The binder, an antibody Fv, covers a largely helical patch on a DNA-binding protein from Bacillota, along with the loops beside it. Every statement about binding here comes from computed structures, and neither the structures nor the outcomes have been measured.

Target sequence: MFPNIRAEMARNRLTASAMAEKLELNERTLGNKLSGKTEFTWSEVNRIRSIFFPSCSLDYLFEQEKQSTA

Starting design: VH: EVQLVESGGGLVQPGGSLRLSCAASGFTFNTYLMHWVRQAPGKGLEWVASILTLLRTSSYADSVKGRFTISADTSKNTAYLQMNSLRAEDTAVYYCARNTYDDERMTFEPSMDYWGQGTLVTVSS VL: DIQMTQSPSSLSASVGDRVTITCRASQSIRNDLAWYQQKPGSAPSLLIYSASTLQSGVPSRFSGSRSGTDFTLTISSLQPEDFATYYCQQYDGNDIFTFGQGTKVEIK

The predicted pose of the binder on its target:
């Protein structure tokens, strides 16, 4: 689960469908990766930044929600 | 100053195991793709495995799949290669490397701009 | 699986010679091709990435080019420090990396 990718998608009015098309993934596959069910490859990580969010750092984009143990 | 220092090489019998370490400094470790590349004595270079530490996403050459595991510890800026079921053909100098960052384009590239000195693994009866 | 064919496997040359080394990929890899130099007892060092981009600090006598799936490293005027083994390295776009077998450049 990647809150900053979701925020940048909203800021840029980028739908998951449009994103999946550019990445040459089906929308279900991308959705599984964005929810954390499956892992991104380095190629996918690098392309997401370079295509859609070139001004963002990888650290920012792929920051994951902190798990709580309380 | 970017530095990569491998350690953990040595002599091991066939079927044995060994863990290599690559201590990194001088860059933001978790955003780089880290590589292991090996070179058998008198032979060419062979890519072995890579990991993006940020997401722990990894890839392997077919020759090592199921036997080797690449990992990383971001708190120590260190990548690891766990080598199991070692064979004589795994004898090599093992280098660690990071992928290239192009400062002008602000892009990561699928090449290897900094390399360590290598650590020797000998698999022999 | 992308195969790399690097040629020649070795060559002999004199200081001042123009040297060319070729790598051929078995399928398109766009510009995802790099060249490395390795001297005996040392780690490889990056010369060229993205087919033709010179790494910082590398002398301008080194250049790279692409024609389709054929990639060429050129040393315009060979220097004594250029006697080494050269490797190409491809990236297949899907997190798999492959090196060519190498070209040893020896003094004539």
């Amino acid at each position: 689960m990647f809150p900053n990718i979701r925020a940048e998608m909203a800021r840029n009015r980028l739908t998951a469908s449009a994103m999946a098309e550019k990445l040459e993934l089906n929308e279900r596959t991308l959705g599984n990766k964005l929810s954390g069910k499956t892992e991104f490859t380095w190629s996918e990580v690098n392309r997401i930044r370079s295509i859609f969010f070139p001004s963002c750092s990888l650290d920012y984009l792929f920051e994951q929600e902190k798990q709580s143990t309380a | 100053e970017v530095q990569l220092v491998e350690s953990g090489g040595g002599l091991v019998q066939p079927g044995g195991s060994l863990r290599l370490s690559c201590a990194a400094s001088g860059f933001t470790f978790n955003t780089y793709l880290m590589h292991w590349v090996r070179q058998a004595p008198g032979k060419g270079l062979e890519w072995v495995a890579s990991i993006l530490t940020l997401l722990r996403t990894s890839s392997y050459a077919d020759s090592v799949k199921g036997r080797f595991t690449i990992s990383a510890d971001t708190s120590k800026n260190t990548a690891y290669l766990q080598m199991n079921s070692l064979r004589a053909e795994d004898t090599a100098v093992y280098y660690c490397a990071r992928n290239t960052y192009d400062d002008e384009r602000m892009t990561f590239e699928p090449s290897m701009d900094y390399w360590g000195q290598g650590t020797l693994v000998t698999v022999s009866s | 699986d992308i195969q790399m064919t690097q040629s020649p496997s070795s060559l002999s040359a004199s200081v001042g010679d123009r040297v060319t080394i070729t790598c051929r990929a078995s399928q398109s890899i766009r510009n995802d091709l790099a060249w490395y130099q390795q001297k005996p007892g040392s780690a490889p060092s990056l010369l060229i990435y993205s087919a033709s981009t010179l790494q910082s600090g590398v002398p301008s006598r080194f250049s790279g080019s692409r024609s389709g799936t054929d990639f060429t490293l050129t040393i315009s005027s060979l220097q004594p420090e250029d006697f080494a083994t050269y490797y190409c390295q491809q990236y297949d776009g899907n997190d798999i990396f492959t090196f060519g077998q190498g070209t040893k450049v020896e003094i004539k």

Numbering is sequential along each chain. Binder residues carry VH or VL, and unprefixed residues belong to the target. Each design is built on, and compared with, the best one so far, called the working design.

The first design combines VH L52->T and VL Y91->I, and predicted binding is weaker. VH L52, in CDR-H2, rests against W42 and V45, whereas threonine only grazes W42. VL I91, in CDR-L3, keeps the tyrosine's contact with W42. Lost hydrophobic coverage is a plausible cause, especially as VH L55 also trades F2 and F62 for V45.

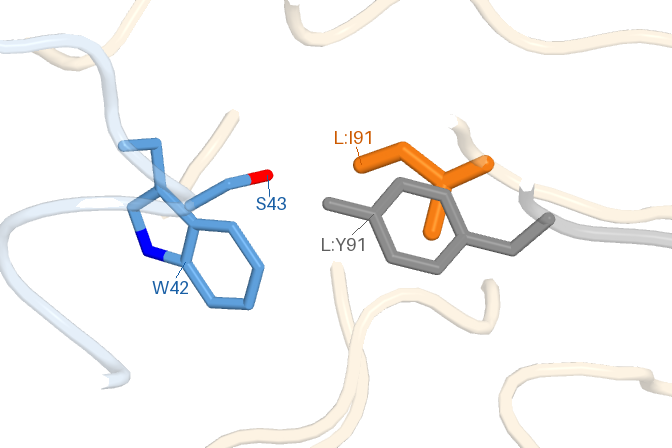
VL Y91->I beside W42 and S43, with the old side chain gray, the new one orange and target residues blue. In every panel, a dashed line is a polar contact in that particular model; the text counts only contacts that most of the models share.

With VH F108->L and VL D95->S, predicted binding is far weaker. VH F108, in CDR-H3, lies against L58 and hydrogen-bonds to N46 through its backbone. VL D95 hydrogen-bonds to the backbone of W42 and S43, a setting that suits a carboxylate. The model cannot place the mutant reliably, so either loss could be responsible.

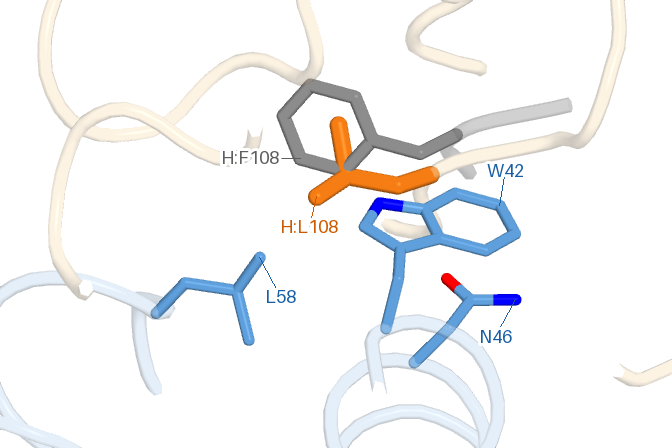
VH F108->L with W42, N46 and L58.

VH L33->W, VH N99->T and VL D95->Y together are predicted to weaken binding greatly. Originally VH L33 and VL D95 contact W42, and VH N99 just brushes it. No dependable binding mode emerges. Two bulky rings might crowd W42, and tyrosine cannot copy the carboxylate's hydrogen bonding.

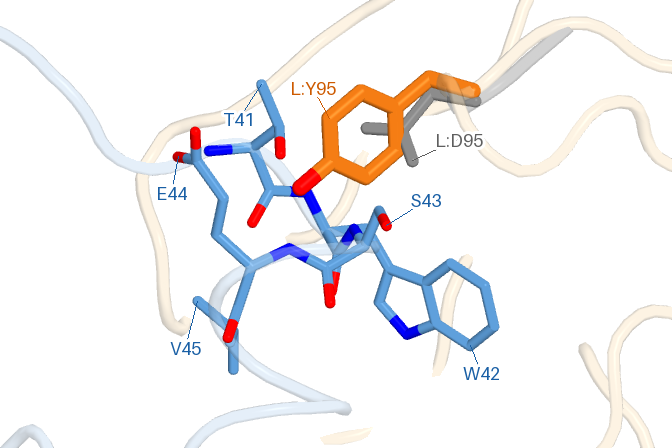
VL D95->Y laid onto the earlier pose, with target residues T41 to V45.

For VH T57->L with VL Y91->L, the predicted effect is positive. VH T57 touches T41 and hydrogen-bonds to the F40 backbone; leucine gives these up to lie along E39. VL L91 still meets W42, and VL R30 gains a salt bridge to E24, though it also nears the like-charged R47. The hydrogen bond appears dispensable, but neither mutation can be credited alone. Both enter the working design.

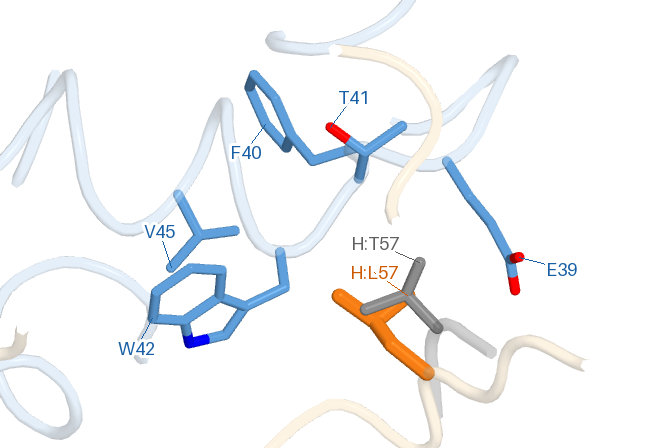
VH T57->L with E39, F40, T41, W42 and V45.

Adding VH L52->P and VH F108->H gives a design that underperforms in silico. Proline still touches W42, while histidine keeps the L58 and N46 contacts and adds W42. Nearby, however, VH L54 leaves L58, VH L55 leaves V45 and VH L57 shifts from E39 to V45. Proline may distort CDR-H2, or histidine may be too polar beside L58.

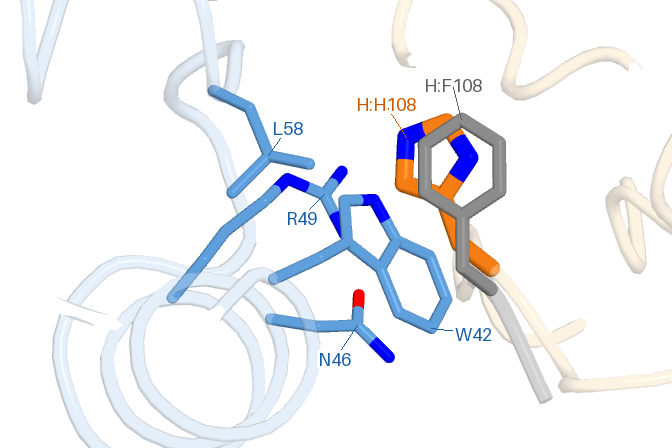
VH F108->H with W42, N46, R49 and L58.

The design carrying VH L57->A, VH N99->T and VH T107->N is less likely to bind, by the model. Alanine loses E39 and scarcely reaches F40, and VH position 99 stays marginal to W42. VH N107 turns a glancing contact with R49 into a hydrogen bond. That exposed bond may be worth less than the leucine's buried surface.

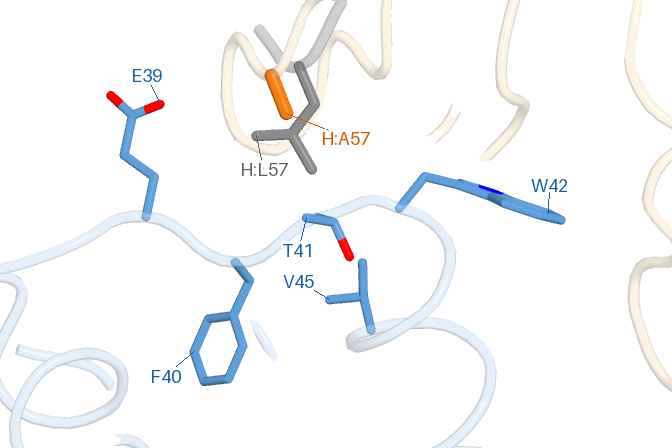
VH L57->A with E39, F40, T41, W42 and V45.

Predicted binding is much weaker with VH L55->F, VH Y101->W and VH F108->R. In the working design, VH L55 sits against V45 and F62, VH Y101 skims R49, and VH F108 covers L58. The mutant has no trustworthy placement. A positive charge between hydrophobic L58 and cationic R49 looks unfavorable, though the larger rings could also interfere.

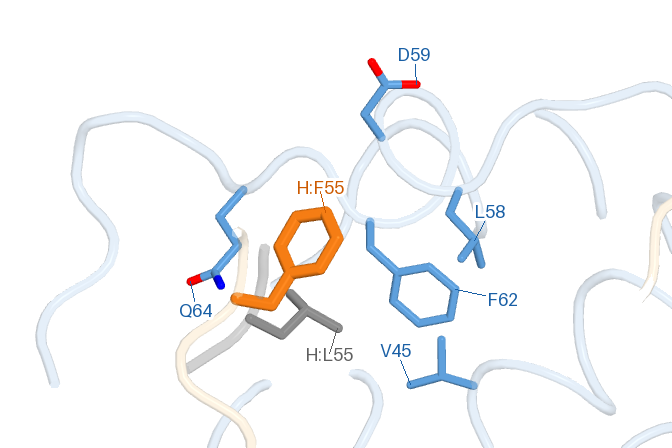
VH L55->F laid onto the earlier pose, with V45, L58, D59, F62 and Q64.

VH T31->V plus VH L52->F is predicted to strengthen binding. In CDR-H1, VH T31 hardly meets L58, while the similarly sized but nonpolar valine contacts L58 and D59. VH L52 reaches only W42 here, whereas phenylalanine spans W42, V45 and L58. Together they seem to cover this hydrophobic patch more fully, even though VH L55 lets go of V45. Both are carried forward.

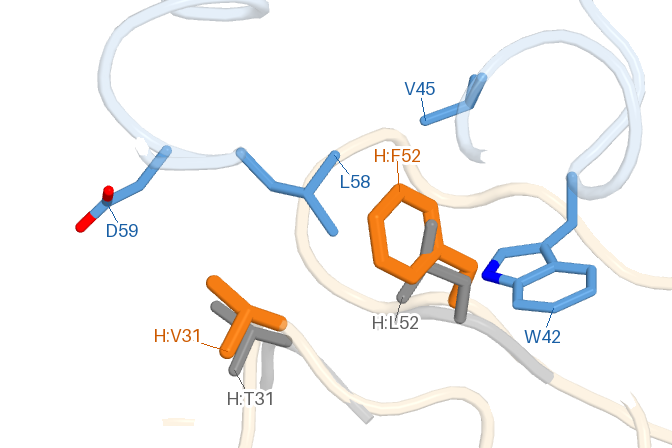
VH L52->F and VH T31->V with W42, V45, L58 and D59.

The predicted effect of VH L33->W with VH M106->T is negative. Tryptophan contacts W42 as leucine does, threonine keeps the backbone hydrogen bond to R49, and VH F108 gains contact with W42. These contacts do not explain the decline. They do show that VH W33 can be accommodated, so it need not explain the earlier loss of a binding mode.

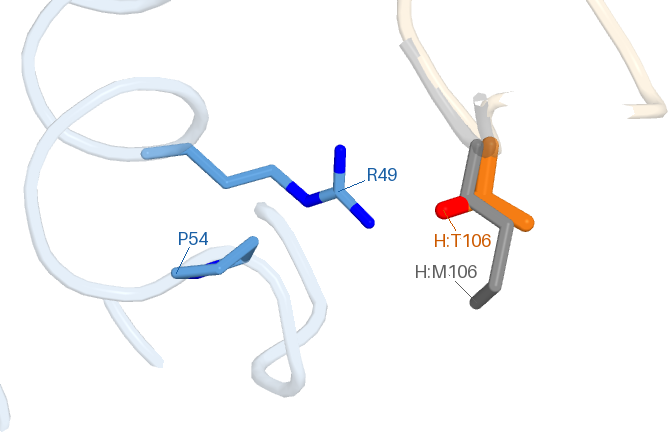
VH M106->T with R49 and P54.

Next come VH L33->H, VH L55->F and VH T107->A, and predicted binding is far weaker. Beforehand, VH L33 meets W42, VH L55 nestles among F2, F62 and Q64, and VH T107 lightly touches R49 and S50. Afterward the model finds no convincing arrangement. Both designs containing VH F55 behave this way, which suggests a poor fit, although it never appears alone.

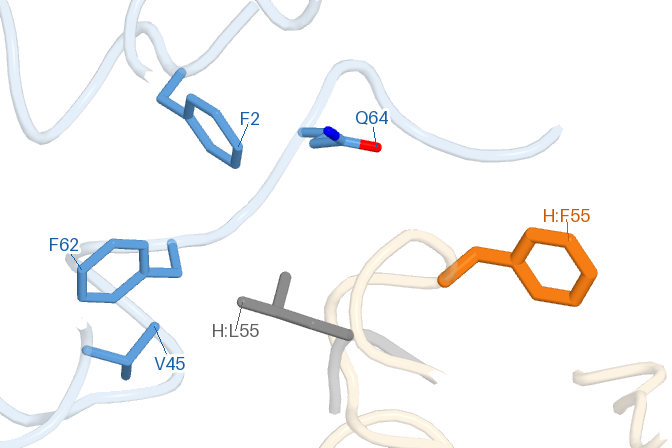
VH L55->F with F2, V45, F62 and Q64.

VH L57->Y paired with VH P110->A underperforms in silico. Tyrosine contacts T41 and W42 instead of E39, and alanine loses most of the proline's contact with W42. VH F52 also slips off L58, and VL D95 off T41. The new ring may displace its neighbors, while removing proline may loosen CDR-H3.

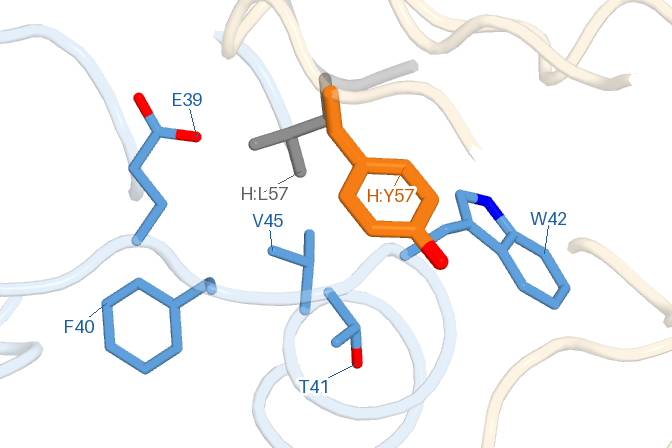
VH L57->Y with E39, F40, T41, W42 and V45.

VH F108->L and VL D95->S return on the current working design, and again the predicted effect is strongly negative. Here VL D95 also touches T41 and has a further hydrogen bond to S43, while VH F108 still holds N46 and L58. The mutant cannot be positioned with confidence, so the intervening gains do not appear to compensate.

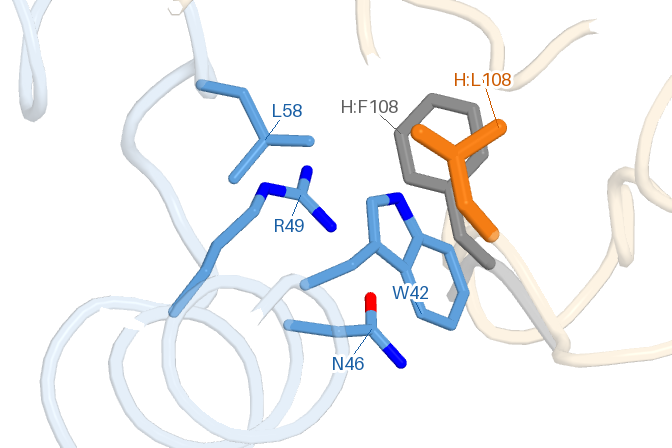
VH F108->L with W42, N46, R49 and L58.

With VH F108->V, VH P110->Y and VL D95->T, the Fv is far less likely to bind, by the model. The original residues engage N46, L58 and the stretch from T41 to S43, and no reliable complex forms without them. Valine may be too short for L58, tyrosine too large beside W42, and threonine a poor substitute for a carboxylate.

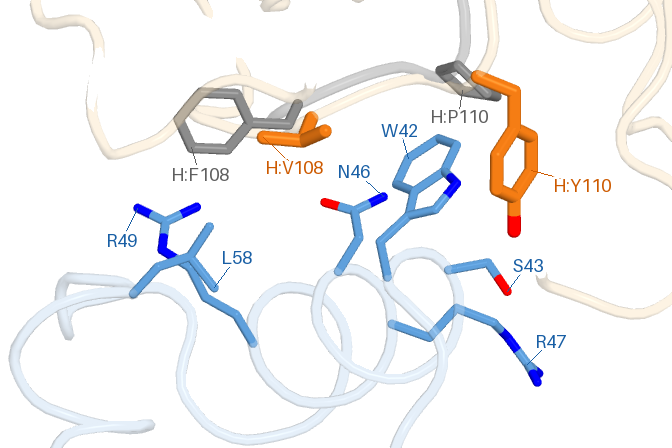
VH F108->V and VH P110->Y with W42, S43, N46, R47, R49 and L58.

VH S58->T, VH M106->K and VL L91->M give stronger predicted binding. Neither serine nor threonine at VH position 58 steadily contacts the target, and lysine preserves the backbone hydrogen bond to R49. Flexible methionine extends the leucine's W42 contact to S43, although VL D95 loses its extra bond to S43. That extension is the visible gain, but its contribution is not isolated. All three join the working design.

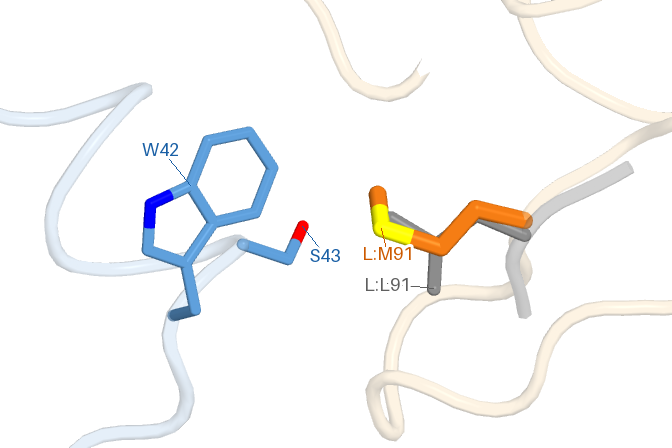
VL L91->M with W42 and S43.

VH L57->F with VH T107->S is predicted to weaken binding sharply. VH L57 now lines E39, F40 and T41, whereas phenylalanine contacts T41 and W42. Serine, like threonine, only skims R49. VH F52 loses L58, and VL D95 shifts its packing from T41 and W42 to S43. The resemblance to the tyrosine design suggests that a ring at VH position 57 unsettles the residues around W42.

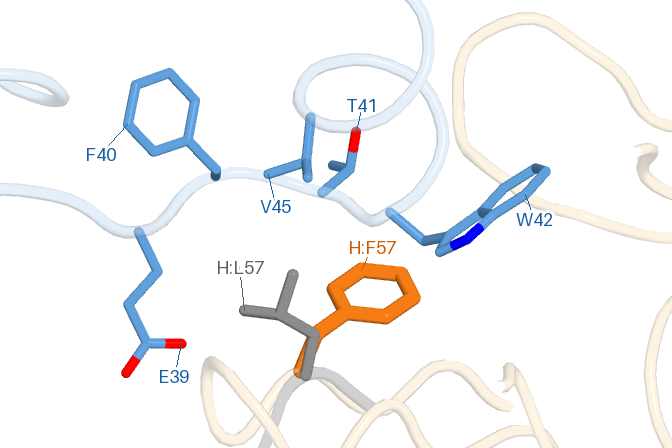
VH L57->F with E39, F40, T41, W42 and V45.

For VH V31->Y and VH F52->K, predicted binding is much weaker. Tyrosine loses the valine's contact with L58 and is only marginally near D59. Lysine keeps W42 and forms a salt bridge to D59 but abandons V45 and L58. VH L54 and VH F108 also leave L58. The salt bridge seemingly cannot repay the loss of so much hydrophobic contact.

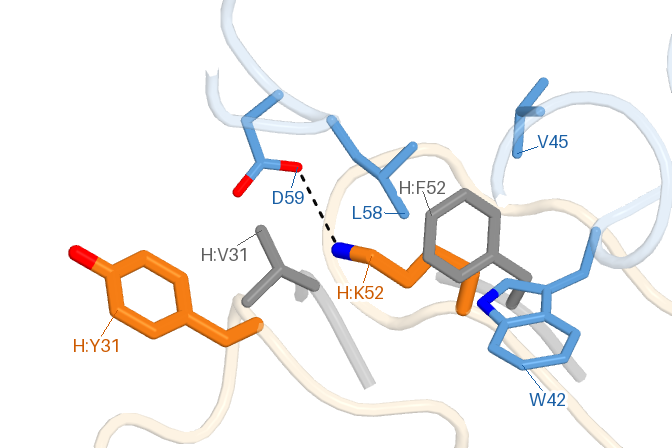
VH F52->K and VH V31->Y with W42, V45, L58 and D59.

The best design overall carries VH T31->V, VH L52->F, VH T57->L, VH S58->T, VH M106->K and VL Y91->M. Its predicted binding is far stronger than the starting design's, and its interface is modelled with confidence.

Final design: VH: EVQLVESGGGLVQPGGSLRLSCAASGFTFNVYLMHWVRQAPGKGLEWVASIFTLLRLTSYADSVKGRFTISADTSKNTAYLQMNSLRAEDTAVYYCARNTYDDERKTFEPSMDYWGQGTLVTVSS VL: DIQMTQSPSSLSASVGDRVTITCRASQSIRNDLAWYQQKPGSAPSLLIYSASTLQSGVPSRFSGSRSGTDFTLTISSLQPEDFATYYCQQMDGNDIFTFGQGTKVEIK

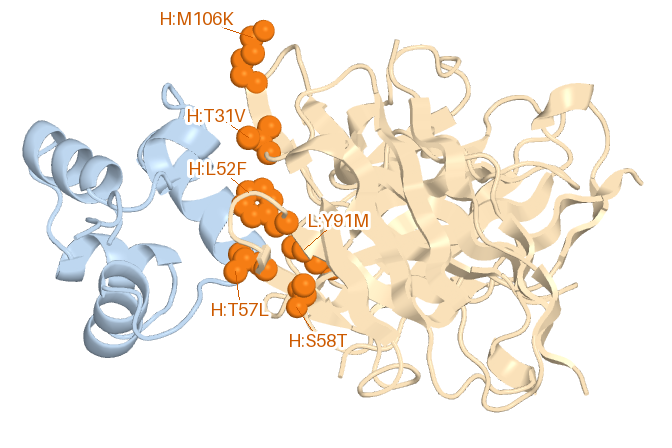
The final complex, with the target pale blue, the binder pale orange and side chains that differ from the start as orange spheres.

For this target, the predictions favor close nonpolar coverage of W42, V45 and L58. Phenylalanine at VH position 52 spans that patch, with VH V31, VH L54 and VH F108 around L58, and VH L33, VH P110 and VL M91 around W42. Leucines suit the edges, at VH position 55 near F62 and VH position 57 along E39 to T41. The polar anchors worth keeping are VL D95 against the W42 and S43 backbone, and the CDR-H3 backbone bonds to N46 and R49.

The predictions disfavor aromatic rings at VH positions 55 and 57, small or charged residues at VH position 52, and replacing VH F108 or VL D95, though all these lessons come from combined mutations. A new hydrogen bond or salt bridge is not expected to help when it comes at the cost of hydrophobic packing.